# Reshaping a nanobody interface against RuvC

The target is the crossover junction endodeoxyribonuclease RuvC from Gloeobacter violaceus: MCGMRILGLDPGVAILGYGVLDFFDSAPPVVCDYGIVQTSAKTAFEARLAAIYEDINSLFSAHKPDLVAIEKLFFYKMGNTISVAQARGVVLLCAAQHGVPYVEFSPPQVKLALTGDGRADKRAIQEAVQRELGLITMPKPDDAADALAIALTGWFHHLPPAAREAVPAYSVG

The starting binder is a nanobody (VHH): QLQLVESGGGLVQAGGSMRLSCAASRNVRSYVMGWHRQAPGKQRELVAKIFVKKTYYADSVKGRFTISRDNTKNTVYLQMNSLKVEDTAVYYCAAYNISYEKTYWGQGTQVTVSS

Co-folded model of the target and the binder:
Amino acid sequence: MCGMRILGLDPGVAILGYGVLDFFDSAPPVVCDYGIVQTSAKTAFEARLAAIYEDINSLFSAHKPDLVAIEKLFFYKMGNTISVAQARGVVLLCAAQHGVPYVEFSPPQVKLALTGDGRADKRAIQEAVQRELGLITMPKPDDAADALAIALTGWFHHLPPAAREAVPAYSVG
Amino acid sequence: QLQLVESGGGLVQAGGSMRLSCAASRNVRSYVMGWHRQAPGKQRELVAKIFVKKTYYADSVKGRFTISRDNTKNTVYLQMNSLKVEDTAVYYCAAYNISYEKTYWGQGTQVTVSS
């Protein structure tokens, strides 16, 4: 029995969060795997990207996801935005090599999907993740929990919600 | 930008079958692809949609219609079996980009089911 498998990703060079969920129409989702990929700032930057690629490629090979859900790049700030974009590029290259399509969500989209409030705080998101997945304890570390939240958002957006259909699909031009 | 071209419509007798095609001008693997229809004097309604491998159908067509996709051709299909006069409508292909919350529509293809 195989449902729809979504790999959620919260990209970063130092820490990249991942979560793998199986979704079913008539059963609760199943947590297949979650965790983080870490690299050291003491390692050459290109070697860090190579390590990220190796770990992500292993996740694709092991789990064979149907879809990647990944966080959108938010408005740029000075500092780490470039390195996040580079890590994100490596991840998307890997998805393309495995023939896996991706969707992306902003932080407000994730918050809205999980809690009904696009401005929900971090605790509310974590509680929603724990509740939706039936977890006894809060998933750790935070980056892995964020990746699980992103994967859940991918599932919720594919549902045939009347609200989404009412806005764009019912327009007649 | 994204263009959708429907084909395969026409005249068919009740009880017959027909397959509609929707060719997309770009890669739509991450889109929610769907078919909608509009009968004269009625509002446009969702018939079927597909996202990755998950499909949804309106109750009025379940068991008779099948939506499918060929990602190598950027094409979505609607196989319509056991057609009824009430299936007569203009059928529209739709592509919804979840990431940017934008819907693209085709120009429509007429399906006429005669009794």
């Amino acid at each position: 029995m195989c449902g729809m498998r979504i790999l959620g990703l919260d990209p970063g060079v130092a820490i990249l969060g991942y979560g793998v969920l199986d979704f079913f129409d008539s059963a609760p989702p199943v947590v297949c795997d979650y965790g983080i990929v870490q690299t050291s700032a003491k390692t050459a930057f290109e070697a860090r990207l190579a390590a990220i690629y190796e770990d992500i490629n292993s996740l694709f090979s092991a789990h064979k996801p149907d879809l990647v859900a990944i966080e959108k790049l938010f408005f740029y700030k000075m500092g780490n935005t470039i390195s996040v974009a580079q890590a994100r590029g490596v991840v998307l290259l890997c998805a393309a090599q495995h023939g896996v399509p991706y969707v992306e969500f902003s932080p407000p989209q994730v918050k809205l999907a999980l809690t009904g409030d696009g401005r929900a705080d971090k605790r509310a998101i974590q509680e929603a993740v724990q509740r939706e997945l039936g977890l006894i304890t809060m998933p750790k570390p935070d980056d892995a929990a964020d990746a699980l939240a992103i994967a859940l958002t991918g599932w919720f957006h594919h549902l045939p919600p009347a609200a989404r259909e009412a806005v764009p699909a019912y327009s007649v031009g | 930008q994204l263009q959708l071209v429907e084909s395969g419509g026409g005249l068919v007798q009740a009880g017959g079958s027909m397959r509609l095609s929707c060719a997309a001008s770009r890669n739509v693997r991450s889109y929610v692809m769907g078919w909608h229809r509009q009968a004269p004097g009625k509002q446009r309604e969702l018939v079927a949609k597909i996202f990755v491998k998950k499909t949804y159908y309106a109750d009025s067509v379940k068991g008779r219609f099948t939506i499918s996709r060929d990602n190598t051709k950027n094409t979505v299909y609607l196989q319509m079996n056991s057609l009824k006069v009430e299936d007569t409508a203009v059928y529209y292909c739709a592509a919804y980009n979840i990431s940017y919350e934008k819907t693209y529509w085709g120009q429509g293809t007429q399906v006429t089911v005669s009794s």

The site on RuvC combines a hydrophobic patch around Met4 and Leu67, flanked by Asp25 and Asp66, a strand running from Tyr102 to Phe105, and a largely helical stretch from Gly154 to Arg164. The nanobody starts with CDR2 over the patch and CDR3 against the strand. Residues are numbered sequentially along each chain, not by an antibody convention.

Every structure and effect here is computed, not measured, with each outcome resting on how a predicted interface is rated. Each round modifies the baseline, the best design so far.

## Round 1: p.Phe51Ser + p.Lys54His + p.Ser99Tyr

Binder Phe51 lies against target Met4, Leu67 and His158, while binder Lys54 pairs with target Asp25. In CDR3, Ser99 hydrogen-bonds to target Lys72 and the Glu104 backbone. Replacing all three puts the design far behind in the prediction, with no reliable placement. Losing the aromatic ring is a plausible cause, though the effects cannot be separated here.

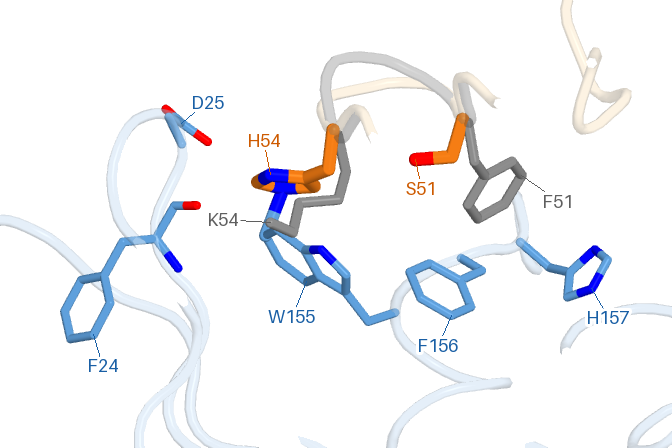
p.Lys54His and p.Phe51Ser near target Asp25 and Trp155, with the old binder overlaid on the new pose, old side chains gray, new ones orange and target residues blue. Each close-up shows one of several predicted models, with close polar atoms joined by dashes; a bond that most other predictions lack is treated as absent in the text.

## Round 2: p.Arg29Ala + p.Phe51Trp

In CDR1, Arg29 only grazes target Gly99 and Pro101, while binder Phe51 covers the hydrophobic patch. The alanine and tryptophan pair comes out ahead in the prediction and becomes the baseline.

Trp51 keeps the old contacts and also reaches target Trp155, and Ala29 settles on target Pro101. As the pose shifts, binder Ser30 gains a hydrogen bond to the target's Tyr102 backbone, and binder Lys49 draws back from target Pro160. The larger ring probably fills the patch better, and alanine may allow a closer approach, but neither can be credited alone.

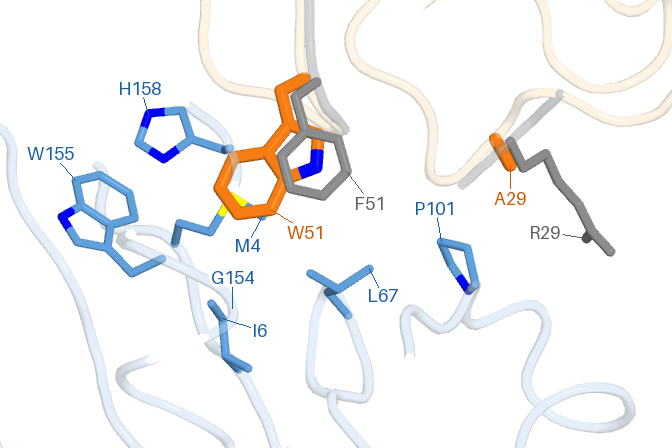
p.Phe51Trp and p.Arg29Ala with target Met4, Leu67, Pro101, Trp155 and His158.

## Round 3: p.Ser30Ile + p.Ile98Leu

Binder Ser30 makes that new backbone bond, and binder Ile98 nestles among target Val103, Phe105, His157 and His158. The replacements are computed to be strongly unfavorable, leaving the pose uncertain. Isoleucine lacks serine's hydroxyl and leucine branches differently from isoleucine, so either could disturb a close fit.

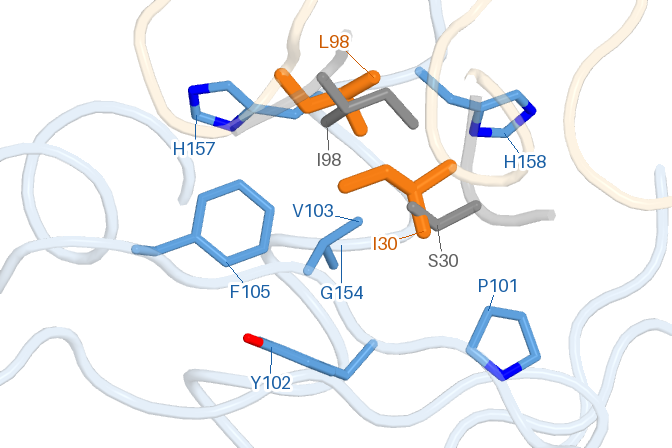
p.Ile98Leu and p.Ser30Ile with target Tyr102, Val103, Phe105 and His157.

## Round 4: p.Lys49Ile + p.Lys54Asn + p.Ser99Lys

On the binder, Lys49 now just brushes target Pro160, Lys54 meets target Asp25 and Trp155, and Ser99 bonds to target Lys72 and Glu104. This variant falls far behind in the prediction and has no trustworthy docking. Removing the Asp25 salt bridge could contribute, as could putting a lysine near target Lys72.

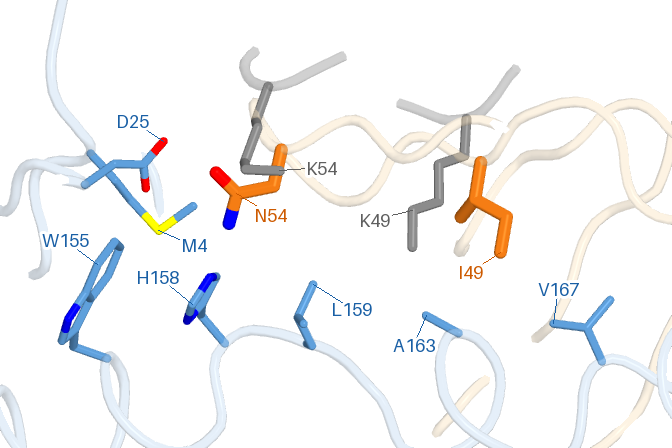
p.Lys54Asn and p.Lys49Ile with target Asp25, Trp155, His158 and Leu159.

## Round 5: p.Trp51Gln + p.Tyr96Asp + p.Ile98Ser

Polar residues replace binder Trp51 on the patch, Tyr96 against target Pro161, and Ile98 beside target Val103 and Phe105. The combination is computed to be highly unfavorable. No convincing complex emerges, probably because so much nonpolar surface disappears at once.

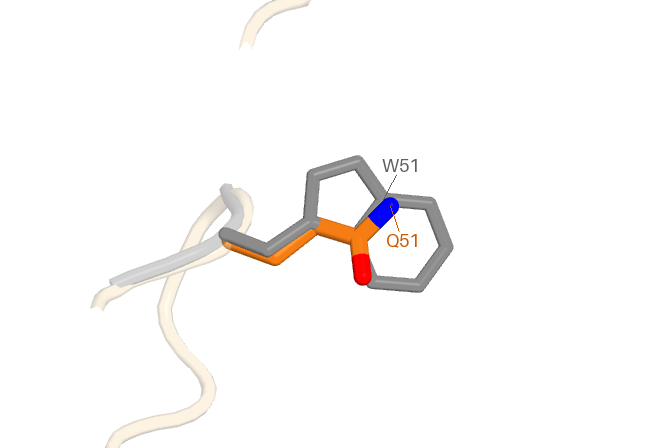
p.Trp51Gln, with the old binder overlaid on the new pose and no target residue near enough to draw.

## Round 6: p.Lys53Val

Binder Lys53 lies along target Met4, forms a salt bridge with Asp66 and hydrogen-bonds to the Gly3 backbone. Valine comes out behind in the prediction. It still touches target Met4 and Asp66, and binder Tyr56 gains a bond to target Asp25, but the lysine's polar contacts are gone. That suggests its charged tip matters beyond simple packing.

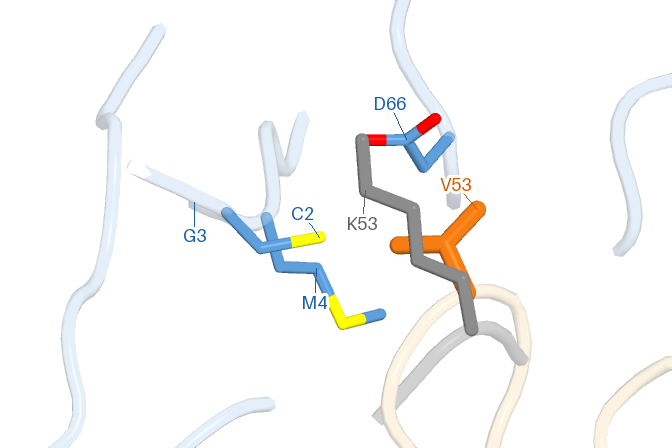
p.Lys53Val with target Cys2, Gly3, Met4 and Asp66.

## Round 7: p.Ser30Phe + p.Glu101Pro

Binder Ser30 holds the target strand at Tyr102, while binder Glu101 bonds to target Gln109, touches His157 and pairs with Arg164. The computed effect is unfavorable. Phe30 now rests on target Val103 and Pro101 of the binder on target Val167, while binder Ile98 loses target Phe105 and His158. New packing elsewhere apparently fails to repay these losses and the missing polar bonds.

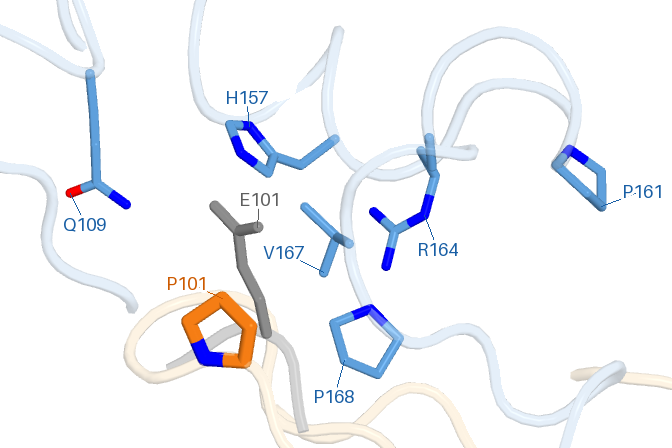
p.Glu101Pro with target Gln109, His157, Arg164 and Val167.

## Round 8: p.Trp51Thr

Threonine replaces the binder tryptophan that spans target Met4, Leu67, Trp155 and His158. The prediction puts it far behind, without a dependable pose. This isolates position 51, and the likely explanation is that a short side chain cannot cover the patch as an indole does.

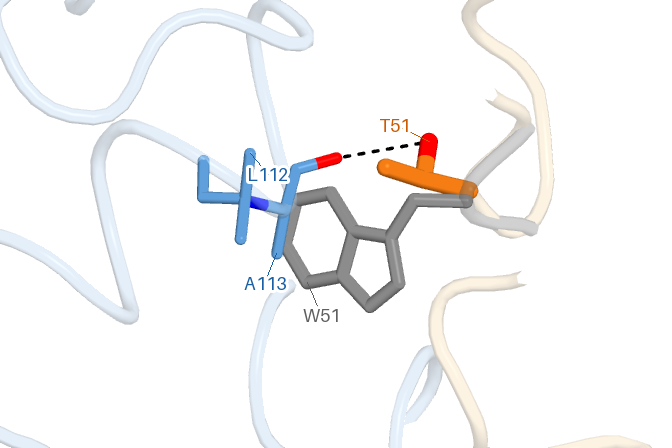
p.Trp51Thr near target Leu112 and Ala113, with the old binder overlaid on the new pose.

## Round 9: p.Ile98Ser + p.Ser99Tyr

Binder Ile98 sits between the target's strand and histidines, and its neighbor Ser99 bonds to target Lys72 and Glu104. The pair comes out behind in the prediction. In a shifted pose, both new residues touch target Phe105 and bond through their backbones to Gln109. Binder Ala29, Tyr100 and Glu101 lose their respective links to target Pro101, Glu104 and Arg164, so the rearrangement seems to cost more than it gains.

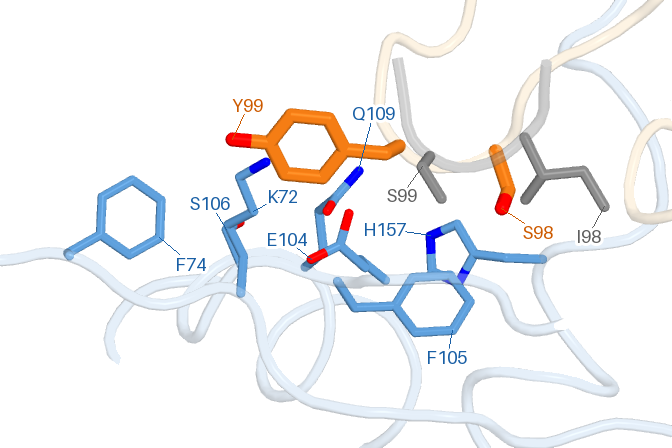
p.Ser99Tyr and p.Ile98Ser with target Lys72, Glu104, Phe105 and Gln109.

## Round 10: p.Ala29Tyr + p.Ser99His

Larger rings replace binder Ala29, on target Pro101, and Ser99, on target Lys72 and Glu104. The prediction is about level, and the baseline stays. The nanobody docks differently, with Tyr29 across target Gly99 to Pro101 and His99 bonded to the target's Tyr102 backbone. The tie therefore says little about whether these rings fit the baseline pose.

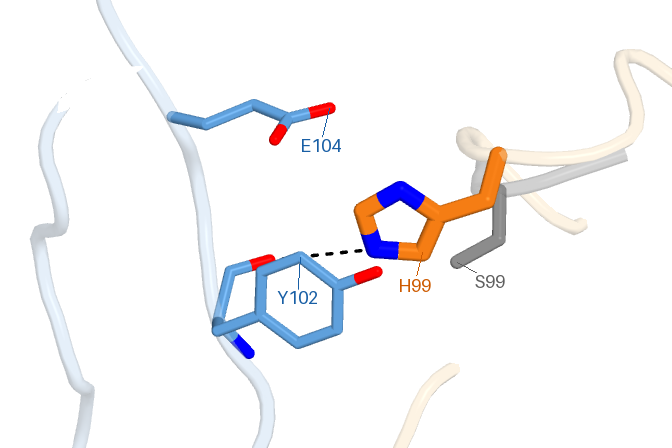
p.Ser99His near target Tyr102 and Glu104, with the old binder overlaid on the new pose.

## Round 11: p.Val32His

Val32 in CDR1 has no consistent target partner. Histidine there is computed to be unfavorable. It bonds to the target's His157 backbone and engages Tyr170, but binder Trp51 loses target Trp155, Ile98 loses target His158, and Glu101 loses its bridge to target Arg164. The added contacts appear to come at the expense of more useful ones.

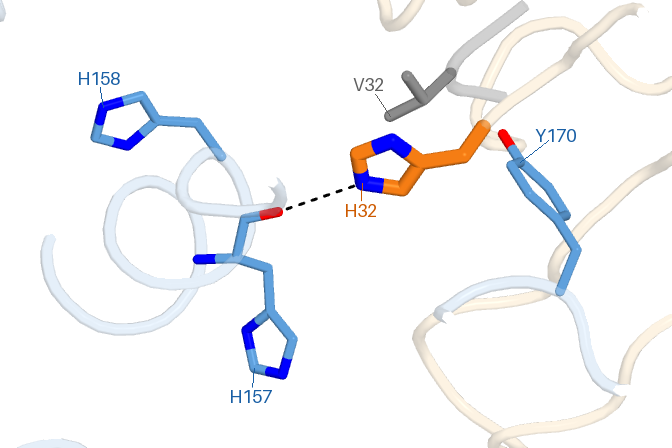
p.Val32His with target His157, His158 and Tyr170.

## Round 12: p.Ser30Phe + p.Tyr96Gln + p.Ile98Asn

Binder Ser30 bonds to target Tyr102, Tyr96 leans on target Pro161, and Ile98 fills the space by target Val103. This set lands far behind in the prediction, its placement unresolved. Phe30 also appears in the milder setback of round 7, which hints that the polar CDR3 replacements add to the damage.

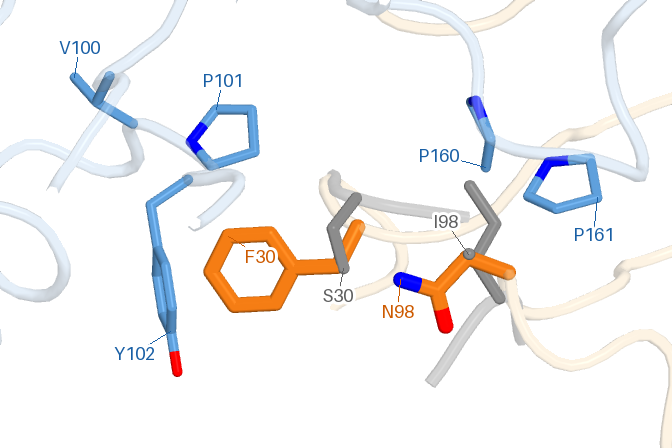
p.Ile98Asn and p.Ser30Phe near target Pro101, Tyr102 and Pro161, with the old binder overlaid on the new pose.

## Round 13: p.Val32Thr + p.Lys54Asn + p.Tyr96Leu

Binder Val32 has no regular contact, Lys54 pairs with target Asp25, and Tyr96 meets target Pro161. Together the replacements are computed to be unfavorable. Asn54 stays on target Trp155 and bonds to His158, but the salt bridge is gone, and neither Thr32 nor Leu96 finds a steady partner. The pose shifts and binder Ile98 and Glu101 lose contacts, which may outweigh new ones at the target's C terminus.

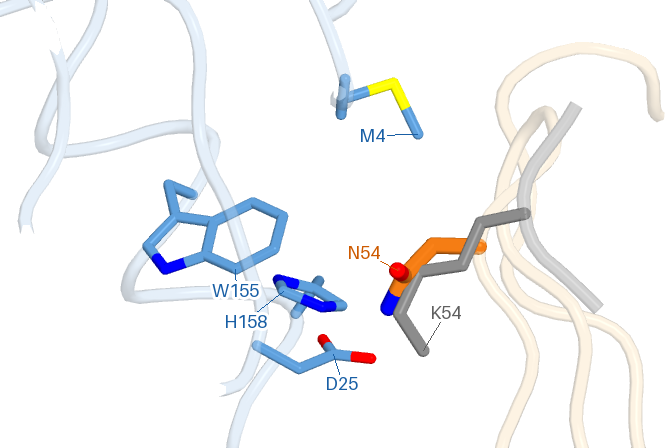
p.Lys54Asn with target Met4, Asp25, Trp155 and His158.

## Round 14: p.Trp51Ser

Serine alone replaces binder Trp51 over target Met4, Leu67, Trp155 and His158. The computed result is strongly unfavorable, and the binder cannot be placed with confidence. As with threonine, a small polar residue probably leaves the patch uncovered.

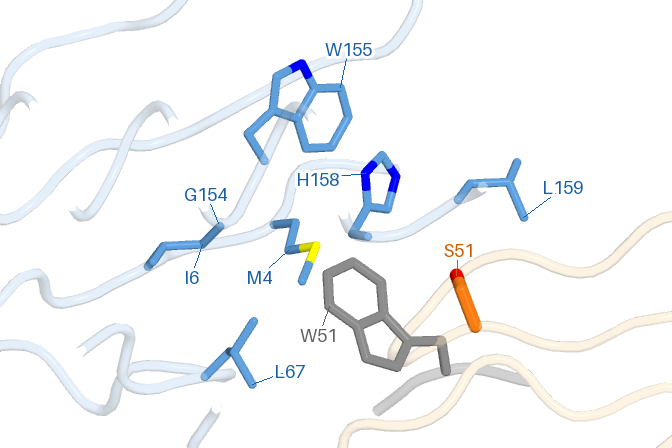
p.Trp51Ser with target Met4, Leu67, Trp155 and His158.

## Round 15: p.Glu101Gln

Glutamine removes the charge from binder Glu101, which contacts target Gln109, His157 and Arg164. It comes out slightly ahead in the prediction and is carried forward. Gln101 rests against target His157 and Pro161 without the former hydrogen bond or salt bridge, and binder Tyr100 loses its bond to target Glu104. The contacts do not readily explain this small gain.

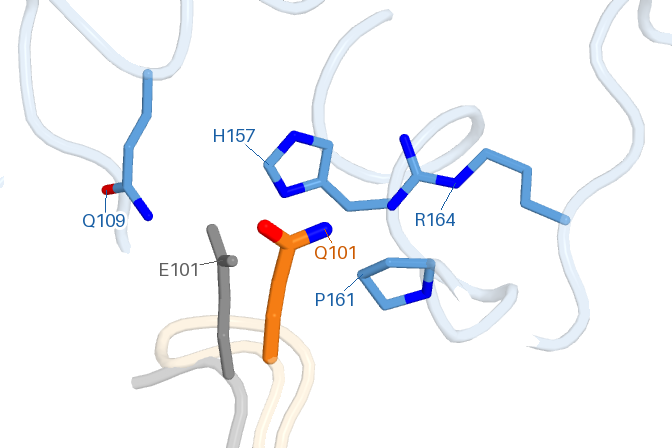
p.Glu101Gln with target Gln109, His157, Pro161 and Arg164.

## Round 16: p.Asn97Asp + p.Ile98Pro + p.Gln101Asp

In CDR3, Asn97 has no steady partner, Ile98 lies between the target's strand and histidines, and Gln101 touches target His157 and Pro161. The trio is computed to be favorable and becomes the baseline.

Pro98 keeps target Val103 and His157, adding a backbone hydrogen bond to the latter. Asp101 bonds to target His157 and restores the Arg164 salt bridge, while Asp97 stays unengaged. Binder Tyr100 regains target Glu104 and touches Lys72. Proline may stiffen the loop in a suitable shape, and the shorter acid may fit better, but their contributions are not separated.

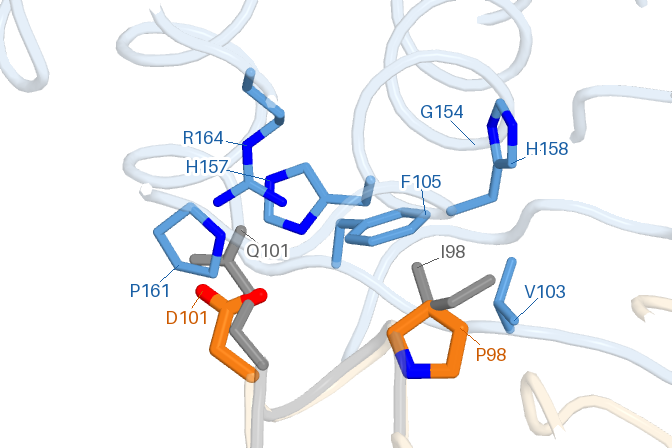
p.Ile98Pro and p.Gln101Asp with target Val103, His157, Pro161 and Arg164.

## Round 17: p.Tyr56Asp

Binder Tyr56, which contacts target His158 and Pro160 in the starting design, has no stable partner in this baseline. Aspartate comes out ahead in the prediction and is kept. It sits near target Asp25, where like charges would be expected to repel, so the contacts leave this gain unexplained.

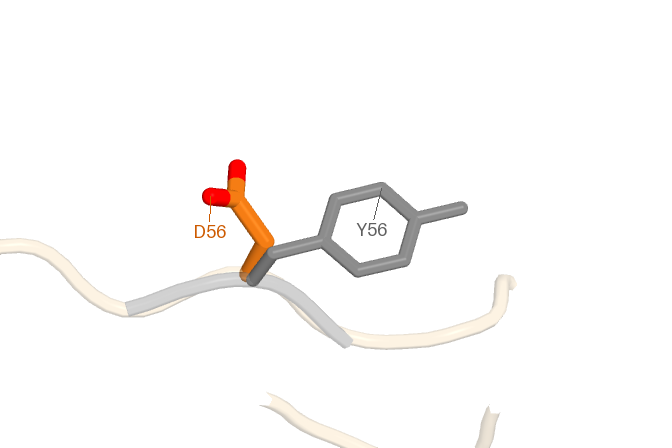
p.Tyr56Asp, with no target residue near enough to draw.

## Round 18: p.Tyr100Gly

Binder Tyr100 rests on target Lys72 and hydrogen-bonds to Glu104. Glycine is computed to be roughly neutral, so the baseline keeps tyrosine. Those contacts vanish, as do binder Tyr96's bonds to target Leu159 and Arg164. The tie suggests they add little, or that something unseen compensates.

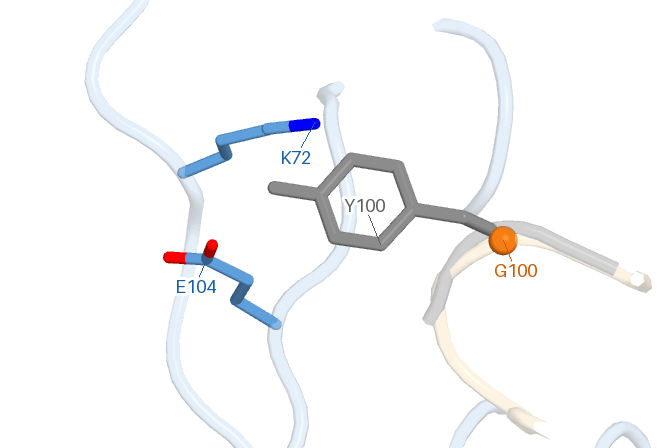
p.Tyr100Gly with target Lys72 and Glu104.

## The final design

The best design is that of round 17, far ahead of the start in the prediction and with a confidently modelled interface. It carries p.Arg29Ala + p.Phe51Trp + p.Tyr56Asp + p.Asn97Asp + p.Ile98Pro + p.Glu101Asp.

Its sequence is: QLQLVESGGGLVQAGGSMRLSCAASRNVASYVMGWHRQAPGKQRELVAKIWVKKTDYADSVKGRFTISRDNTKNTVYLQMNSLKVEDTAVYYCAAYDPSYDKTYWGQGTQVTVSS

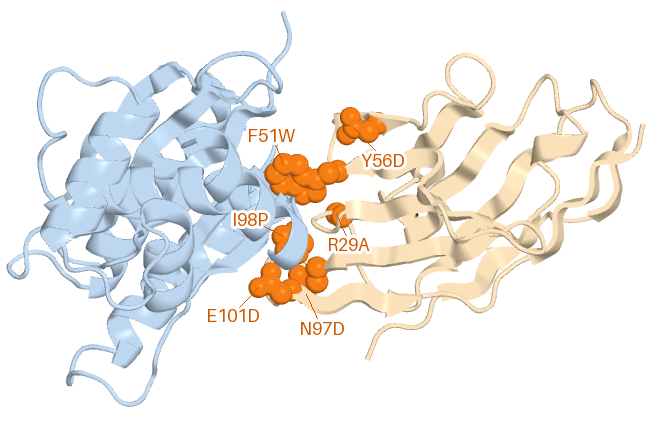
The final complex, with the target pale blue, the binder pale orange and side chains that differ from the start as orange spheres.

## What this target wants from a binder

The predictions most clearly favor a large aromatic at binder position 51, with tryptophan covering target Met4, Leu67, Trp155 and His158. Beside it they favor binder Lys53 against target Asp66 and probably Lys54 against target Asp25, although Lys54 is never replaced alone. Aspartate is preferred to tyrosine at binder position 56, for unclear reasons.

Along the target strand, the best model uses small residues, binder Ala29, Ser30 and Ser99, with the serines bonding to the target backbone. Against target His157 to Arg164 it sets an aromatic Tyr96, a compact Pro98 and a short acidic Asp101. These preferences come from combined replacements and are less certain, while the side chain of binder Tyr100 appears dispensable.

The predictions disfavor small polar residues at binder position 51, valine at 53 and histidine at 32, along with combinations that put bulk at 30 or polar side chains at 98. Extra contacts with the target's C-terminal tail bring no predicted benefit when the central ones loosen.